# Fitting a minibinder to a Thioclava sugar transferase

How can a small protein cover exposed hydrocarbon side chains while accommodating the charged and polar groups around them? That is the problem posed by this site on a nucleotide-diphospho-sugar transferase from an unclassified Thioclava. All structures and outcomes here are computational predictions, untested by experiment.

Target sequence, possibly one domain of the protein: MKKLIRSLQALNGKGRKVTKRAGGRFLIAPAPNLRLDFLLPATGTAPAEDAPPLVISYGTRDGEYDLYAERLRQSCSGEGIASDIDTIPPCGRANACLFKPSFIKFKLLTHNRPVVWVDADAVLTGPIDLPGGGWDVGTLDNSRHAETNPKAALCIAFRPTLGALRFLETWEHLCSEPWLKPGLDHARFNDTRAILVNTYSEIDLTAALSGKLVRDLGKKKEARV

Starting binder, 83 residues: MKRKDLTEEELEELEEKEMEGMIKYAMKLAEKVSERIAKTGAKQVKPTLSINGVKFPIHPEMGEHGALLLLAAASQVRQLFRR

Initially, the binder's first helix lies across target Ile88, Pro89, Phe99, Phe106 and Leu109, and binder Tyr25 hydrogen-bonds to target Asp86. Each mutant carries three binder substitutions and is compared with the parent, the best design so far. Because substitutions come together, any explanation is an inference.

## 1. Positions 18, 32 and 55

What do p.Glu18Ser, p.Lys32Glu and p.Lys55Met do? In the first helix, binder Glu18 rests against target Pro90 and Cys91, and binder Lys32 lies near the like charge of target Lys107. Binder Lys55, in the second strand, has no steady partner.

Result: The mutant ranks far worse and yields no reliable pose. Reversing the charge near target Lys107 looks sensible, but the shorter serine may give up useful packing.

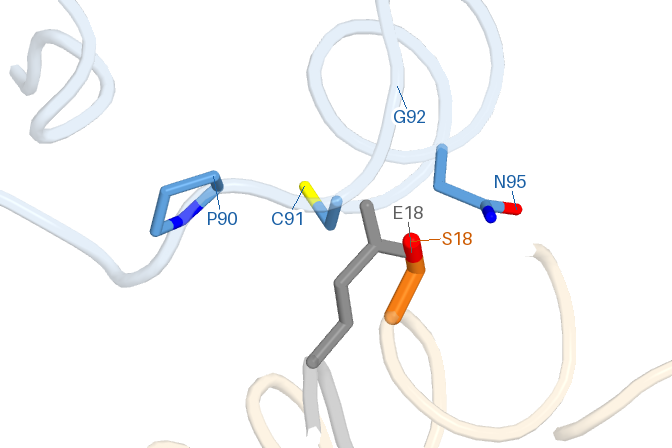
The p.Glu18Ser site beside target Pro90, Cys91, Gly92 and Asn95, with the old side chain gray, the new one orange and target residues blue, as in all close-ups. Dashes in these pictures mark polar contacts in a single prediction; the text counts only contacts that most of the models share.

## 2. Positions 18, 51 and 80

How does the binder take p.Glu18Asn, p.Ile51Val and p.Leu80Ile? Its Glu18 contacts target Pro90 and Cys91, while its Ile51 (first strand) and Leu80 (second helix) make no consistent contact.

Result: The calculation strongly disfavors this mutant, again without a dependable pose. Both mutants so far shorten position 18, suggesting that reach matters there.

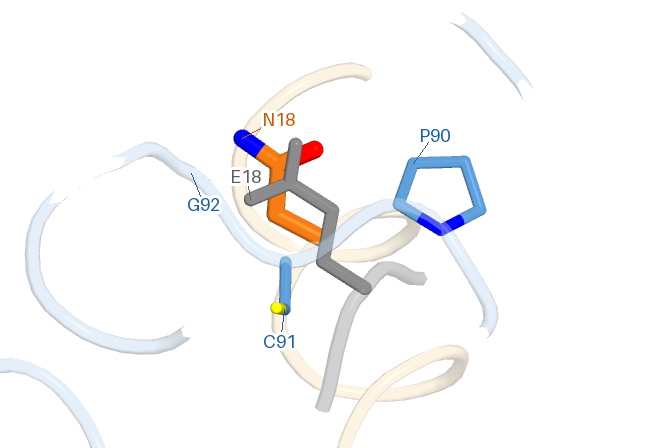
The p.Glu18Asn mutant overlaid on the parent's pose, near target Pro90, Cys91 and Gly92.

## 3. Positions 19, 47 and 58

What follows from p.Met19Glu, p.Pro47Ala and p.Ile58Val? These binder positions lie in the first helix, first strand and second strand, respectively, and none steadily touches the target.

Result: The mutant ranks far better and becomes the parent. In a shifted pose, binder Glu19 forms a salt bridge with target Arg16, binder Ala47 meets target Phe38, and binder Val58 grazes target Met1 and Leu36. Binder Ala26 gains contact with target Phe99, and binder Lys46 pairs backbones with target Leu39. Removing proline restores a backbone NH and relaxes a constraint, which may help the strand lie alongside the target's.

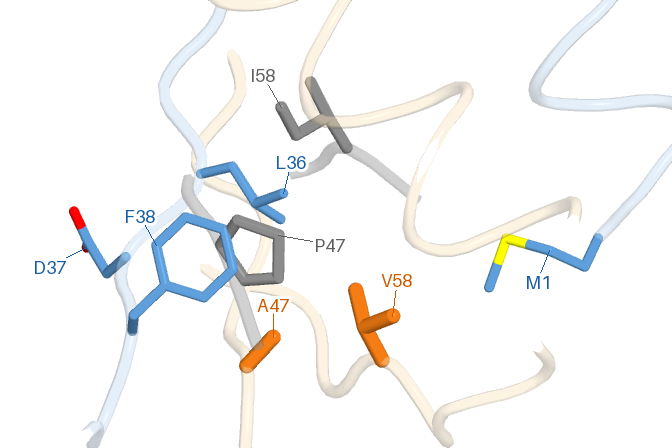
The p.Pro47Ala and p.Ile58Val sites near target Met1, Leu36, Asp37 and Phe38, with the old binder overlaid on the new pose.

## 4. Positions 29, 69 and 82

What happens with p.Leu29Val, p.Leu69Gln and p.Arg82Gln? Binder Leu29, in the first helix, nestles against target Phe99, Phe103 and Phe106. In the second helix, binder Leu69 covers target Leu36 and Phe38, and binder Arg82 brushes target Arg16 and Ala31.

Result: The set is expected to hurt greatly, and no trustworthy pose emerges. Shortening one leucine and making the other polar probably compromises two hydrophobic patches at once.

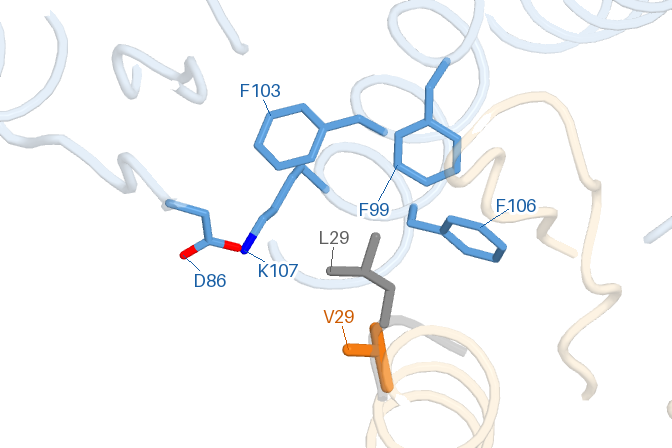
The p.Leu29Val mutant overlaid on the parent's pose, near target Asp86, Phe99, Phe103, Phe106 and Lys107.

## 5. Positions 29, 81 and 82

How do p.Leu29Asn, p.Phe81Pro and p.Arg82Phe fare? Binder Leu29 meets the target's phenylalanine cluster. Ending the second helix, binder Phe81 leans on target Cys91, and binder Arg82 skims target Arg16 and Ala31.

Result: This mutant is far inferior by the score. It docks differently: binder Asn29 retains only target Phe106, while binder Pro81 and Phe82 just reach target Ser176 and Pro178, respectively. An amide suits aromatic surroundings poorly, and proline may distort the helix end.

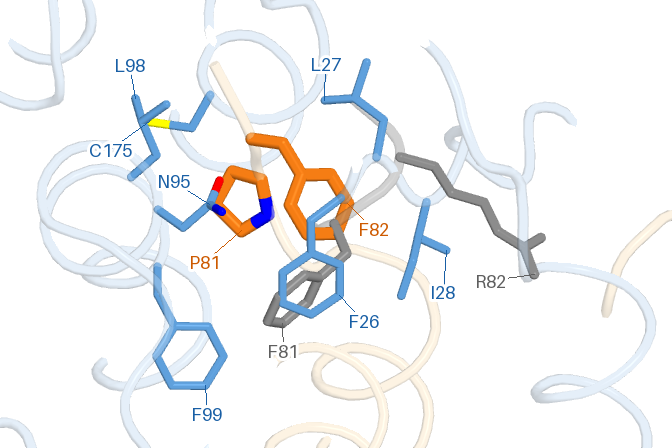
The p.Arg82Phe and p.Phe81Pro sites near target Phe26, Leu27, Ile28, Asn95, Leu98, Phe99 and Cys175, with the old binder overlaid on the new pose.

## 6. Positions 22, 32 and 76

What comes of p.Met22Phe, p.Lys32His and p.Gln76Lys? In the first helix, binder Met22 fits among target Ile88, Pro89, Cys91 and Phe99, and binder Lys32 touches target Thr110. Binder Gln76, in the second helix, lies against target Glu172.

Result: The mutant ranks far below the parent. The pose moves, and binder Phe22 keeps only target Cys91 and Phe99. Binder His32 and Lys76 merely graze target Thr110 and Asn12, respectively, and binder Glu18 approaches the like charge of target Asp62. A rigid ring may fit this hollow less well than flexible methionine.

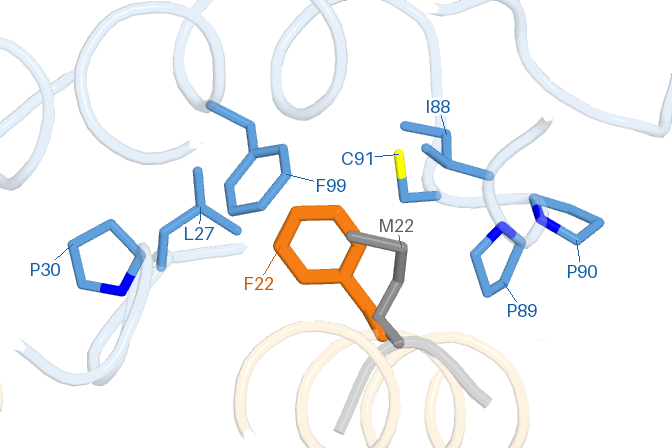
The p.Met22Phe site among target Leu27, Pro30, Ile88, Pro89, Pro90, Cys91 and Phe99.

## 7. Positions 45, 71 and 76

What is the effect of p.Val45Asp, p.Leu71Ala and p.Gln76Lys? Binder Val45, in a loop, touches target Phe38. In the second helix, binder Leu71 meets target Leu8 and Gln9, and binder Gln76 meets target Glu172.

Result: The calculation disfavors the mutant. Binder Asp45 has no steady partner, binder Ala71 only skims target Leu11, and binder Lys76 stays against target Glu172. The pose shifts, breaking the backbone hydrogen bonds from binder Lys46 and Thr48 to target Leu39 and Asp37. Lost hydrophobic packing plausibly loosens this strand pairing.

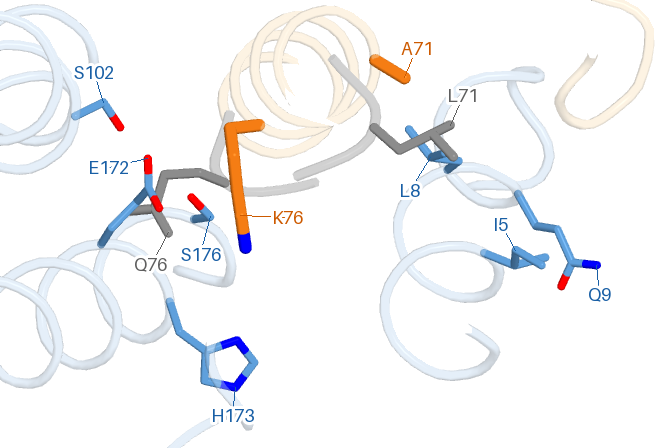
The p.Leu71Ala and p.Gln76Lys sites with target Ile5, Leu8, Gln9, Ser102, Glu172, His173 and Ser176.

## 8. Positions 18, 45 and 50

Where do p.Glu18Gln, p.Val45Ile and p.Ser50Leu lead? Binder Glu18 contacts target Pro90 and Cys91, and binder Val45 contacts target Phe38. Binder Ser50, in the first strand, pairs backbones with target Arg35.

Result: The mutant ranks worse. Binder Gln18, as long as glutamate, keeps both contacts, but binder Ile45 and Leu50 touch the target only lightly. The strand slips by two residues, so binder Lys46 now pairs with target Asp37 and binder Thr48 with target Arg35. The larger side chains may fit the original alignment poorly.

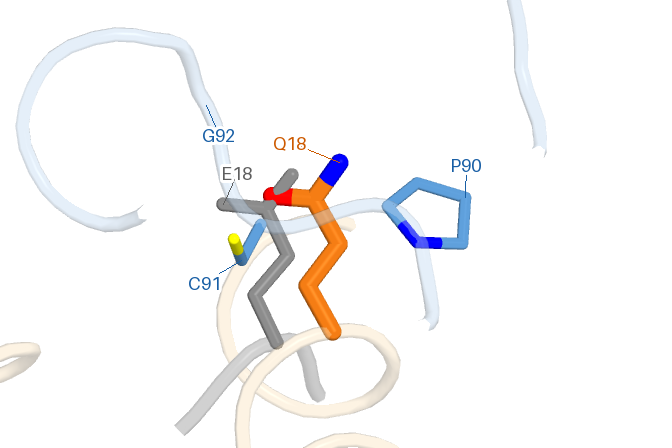
The p.Glu18Gln site beside target Pro90, Cys91 and Gly92.

## 9. Positions 33, 47 and 82

How does the design respond to p.Val33Ile, p.Ala47His and p.Arg82Tyr? Binder Val33, in the first helix, covers target Phe106 and Leu109. Binder Ala47 sits against target Phe38, and binder Arg82 brushes target Arg16 and Ala31.

Result: These substitutions together are expected to hurt. Binder Ile33 adds target Leu39 to its contacts, but binder His47 and Tyr82 find no steady partners. The pose shifts, and binder Lys46 and Thr48 lose their backbone pairing, perhaps because histidine needs more room than alanine.

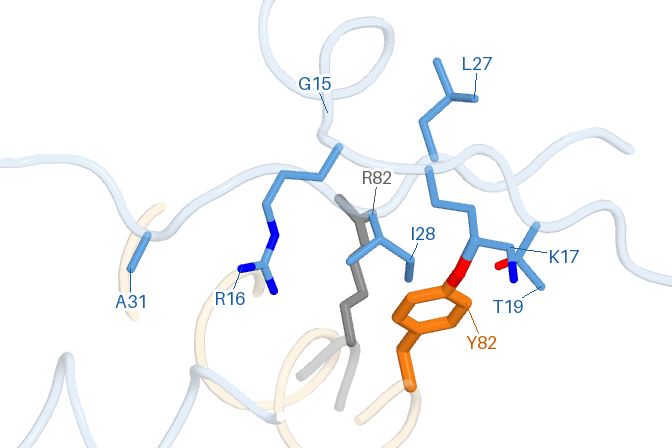
The p.Arg82Tyr site with target Gly15, Arg16, Lys17, Thr19, Leu27, Ile28 and Ala31.

## 10. Positions 8, 12 and 71

What do p.Glu8Asp, p.Glu12Val and p.Leu71Glu bring? Early in the first helix, binder Glu8 has no regular partner and binder Glu12 touches target Thr19. Binder Leu71 lies on target Leu8 and Gln9.

Result: The mutant is inferior by the score. None of the new side chains holds a contact. The binder shifts, gaining hydrogen bonds to target Glu172 and Ser176 but losing those to target Asp37 and Leu39. Glutamate at 71, like alanine, probably cannot replace leucine's hydrophobic packing.

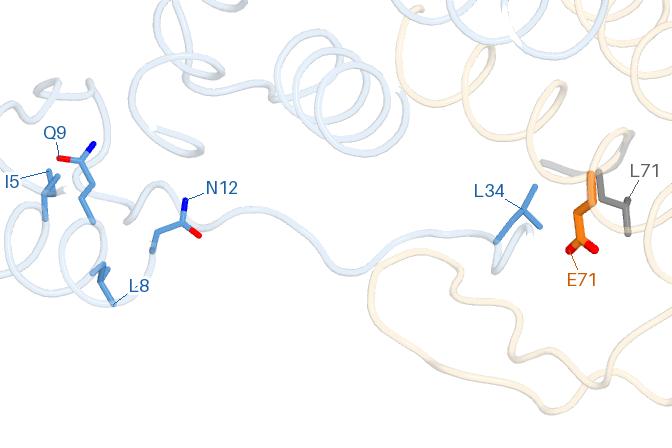
The p.Leu71Glu site with target Ile5, Leu8, Gln9, Asn12 and Leu34.

## 11. Positions 46, 51 and 83

What changes with p.Lys46Arg, p.Ile51Trp and p.Arg83Gln? Binder Lys46, just before the first strand, packs and pairs with target Leu39. Binder Ile51 touches target Leu8 and Leu34, and the binder's terminal Arg83 rests on target Leu98 and Pro178.

Result: It ranks worse than the parent. Binder Arg46 and Gln83 lose steady contact, while binder Trp51 trades target Leu34 for Leu11. The pose moves, and backbone bonds to target Asn33, Arg35 and Asp37 disappear. The bulky indole may pry the strands apart.

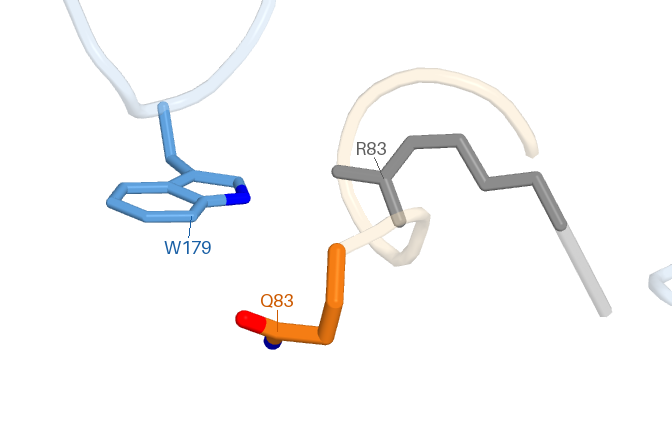
The p.Arg83Gln site near target Trp179, with the old binder overlaid on the new pose.

## 12. Positions 3, 22 and 29

How do p.Arg3Ser, p.Met22Phe and p.Leu29Phe work together? Binder Arg3, in the opening loop, skims target Cys91 and Gly92. Binder Met22 and Leu29 cover the patch around target Phe99.

Result: The mutant is heavily disfavored by the calculation, which cannot place it with confidence. Two added rings may crowd this surface, so hydrophobicity alone seems insufficient without the proper shape.

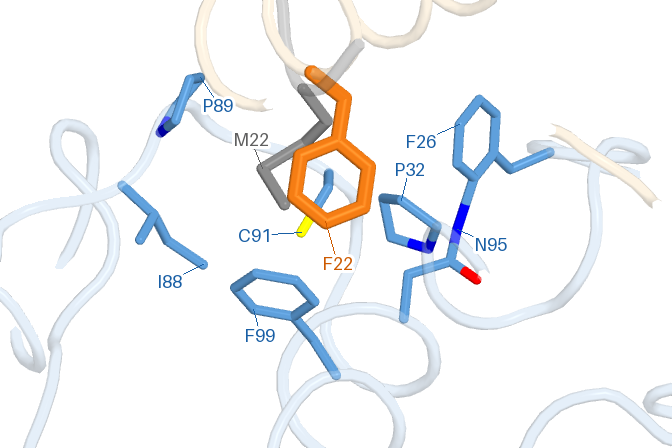
The p.Met22Phe site with target Phe26, Pro32, Ile88, Pro89, Cys91, Asn95 and Phe99.

## 13. Positions 3, 19 and 64

What results from p.Arg3Asn, p.Glu19Lys and p.Glu64Met? Binder Arg3 grazes target Cys91 and Gly92, and binder Glu19 forms its salt bridge with target Arg16. Binder Glu64, in the second helix, touches target Met1 and Ile5.

Result: The mutant is far inferior by the score. In a shifted pose, binder Lys19 lies on target Phe26, binder Asn3 and Met64 lack steady partners, and binder Ile51 and Leu68 lose their packing. Charge reversal removes the salt bridge, a likely contributor.

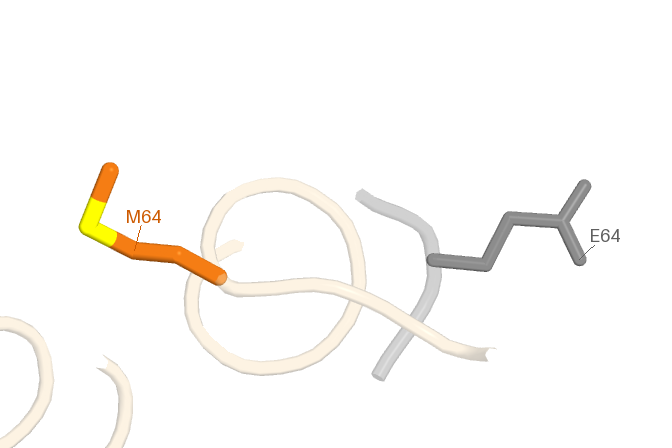
The p.Glu64Met site, with the old binder overlaid on the new pose and no target residue near enough to draw.

## 14. Positions 19, 81 and 82

What about p.Glu19Met, p.Phe81Tyr and p.Arg82Glu? Binder Glu19 pairs with target Arg16, binder Phe81 contacts target Cys91, and binder Arg82 brushes target Arg16 and Ala31.

Result: The combination is expected to hurt badly. Binder Met19 makes no steady contact, binder Tyr81 skims target Pro90, Cys91 and Asn95, and binder Glu82 hardly reaches target Arg16. The pose shifts and the strand pairing frays. An acid at 82 apparently cannot stand in for the one at 19.

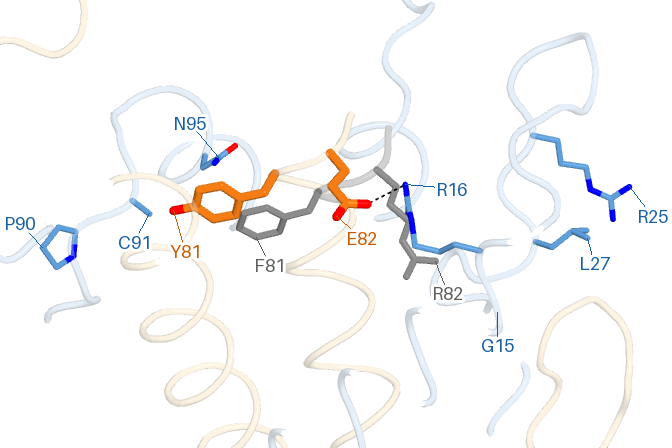
The p.Arg82Glu and p.Phe81Tyr sites with target Gly15, Arg16, Arg25, Leu27, Pro90, Cys91 and Asn95.

## 15. Positions 44, 56 and 65

How do p.Gln44Glu, p.Phe56Tyr and p.His65Leu perform? Binder Gln44, in a loop, grazes target Leu39. Binder Phe56, in the second strand, has no steady partner, and binder His65, in the second helix, skims target Leu36 and Phe38.

Result: The mutant is favored by the calculation and becomes the parent. Binder Glu44 and Leu65 lightly touch target Ala42 and Leu36, respectively, and binder Tyr56 still has no partner. Binder Ile37 gains target Thr43, while binder Ile51 loses target Leu8. These small differences do not explain the gain.

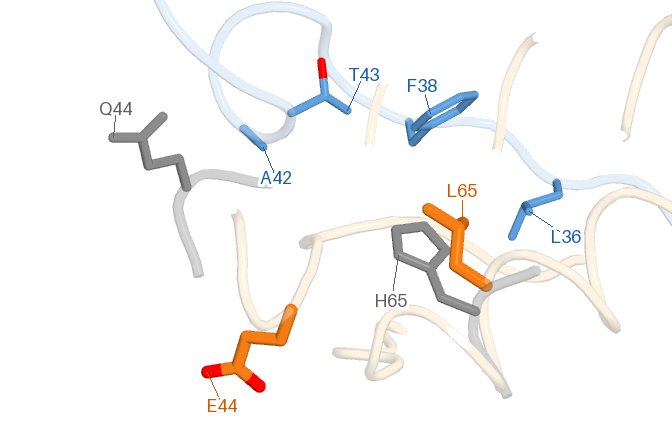
The p.His65Leu and p.Gln44Glu sites with target Leu36, Phe38, Ala42 and Thr43.

## What this target wants

The best design carries the substitutions of mutants 3 and 15. It ranks far better than the start and has a confidently predicted interface.

Final binder: MKRKDLTEEELEELEEKEEEGMIKYAMKLAEKVSERIAKTGAKEVKATLSINGVKYPVHPEMGELGALLLLAAASQVRQLFRR

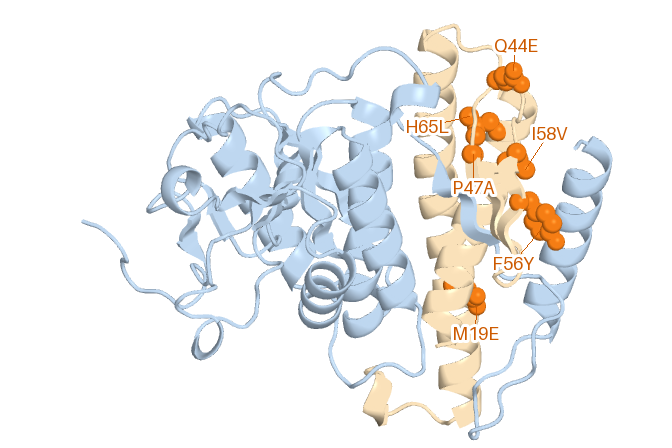
The final complex, with the target pale blue, the binder pale orange and side chains that differ from the start shown as orange spheres.

The predictions favor fitted, nonaromatic hydrophobic side chains at the center: binder Met22, Leu29 and Val33 over target Ile88, Phe99, Phe106 and Leu109, with binder Tyr25 hydrogen-bonding to target Asp86. They also favor binder Leu69 against target Leu36 and Phe38, binder Leu71 against target Leu8, and a side chain long enough at binder position 18 to reach target Pro90 and Cys91.

Between the helices, the predictions favor backbone pairing of binder Thr48, Ser50 and Asn52 with target Asp37, Arg35 and Asn33, supported by small Ala47 and moderately sized Val45 and Ile51 on the binder. Glutamate at binder position 19 is also preferred, although its salt bridge to target Arg16 is not among the final model's main contacts, where binder Glu15 pairs with target Arg21.

Although no substitution is tested alone, the calculations argue against rings at binder positions 22 and 29, smaller or polar replacements for the interface leucines, and proline or extra bulk along the pairing strand.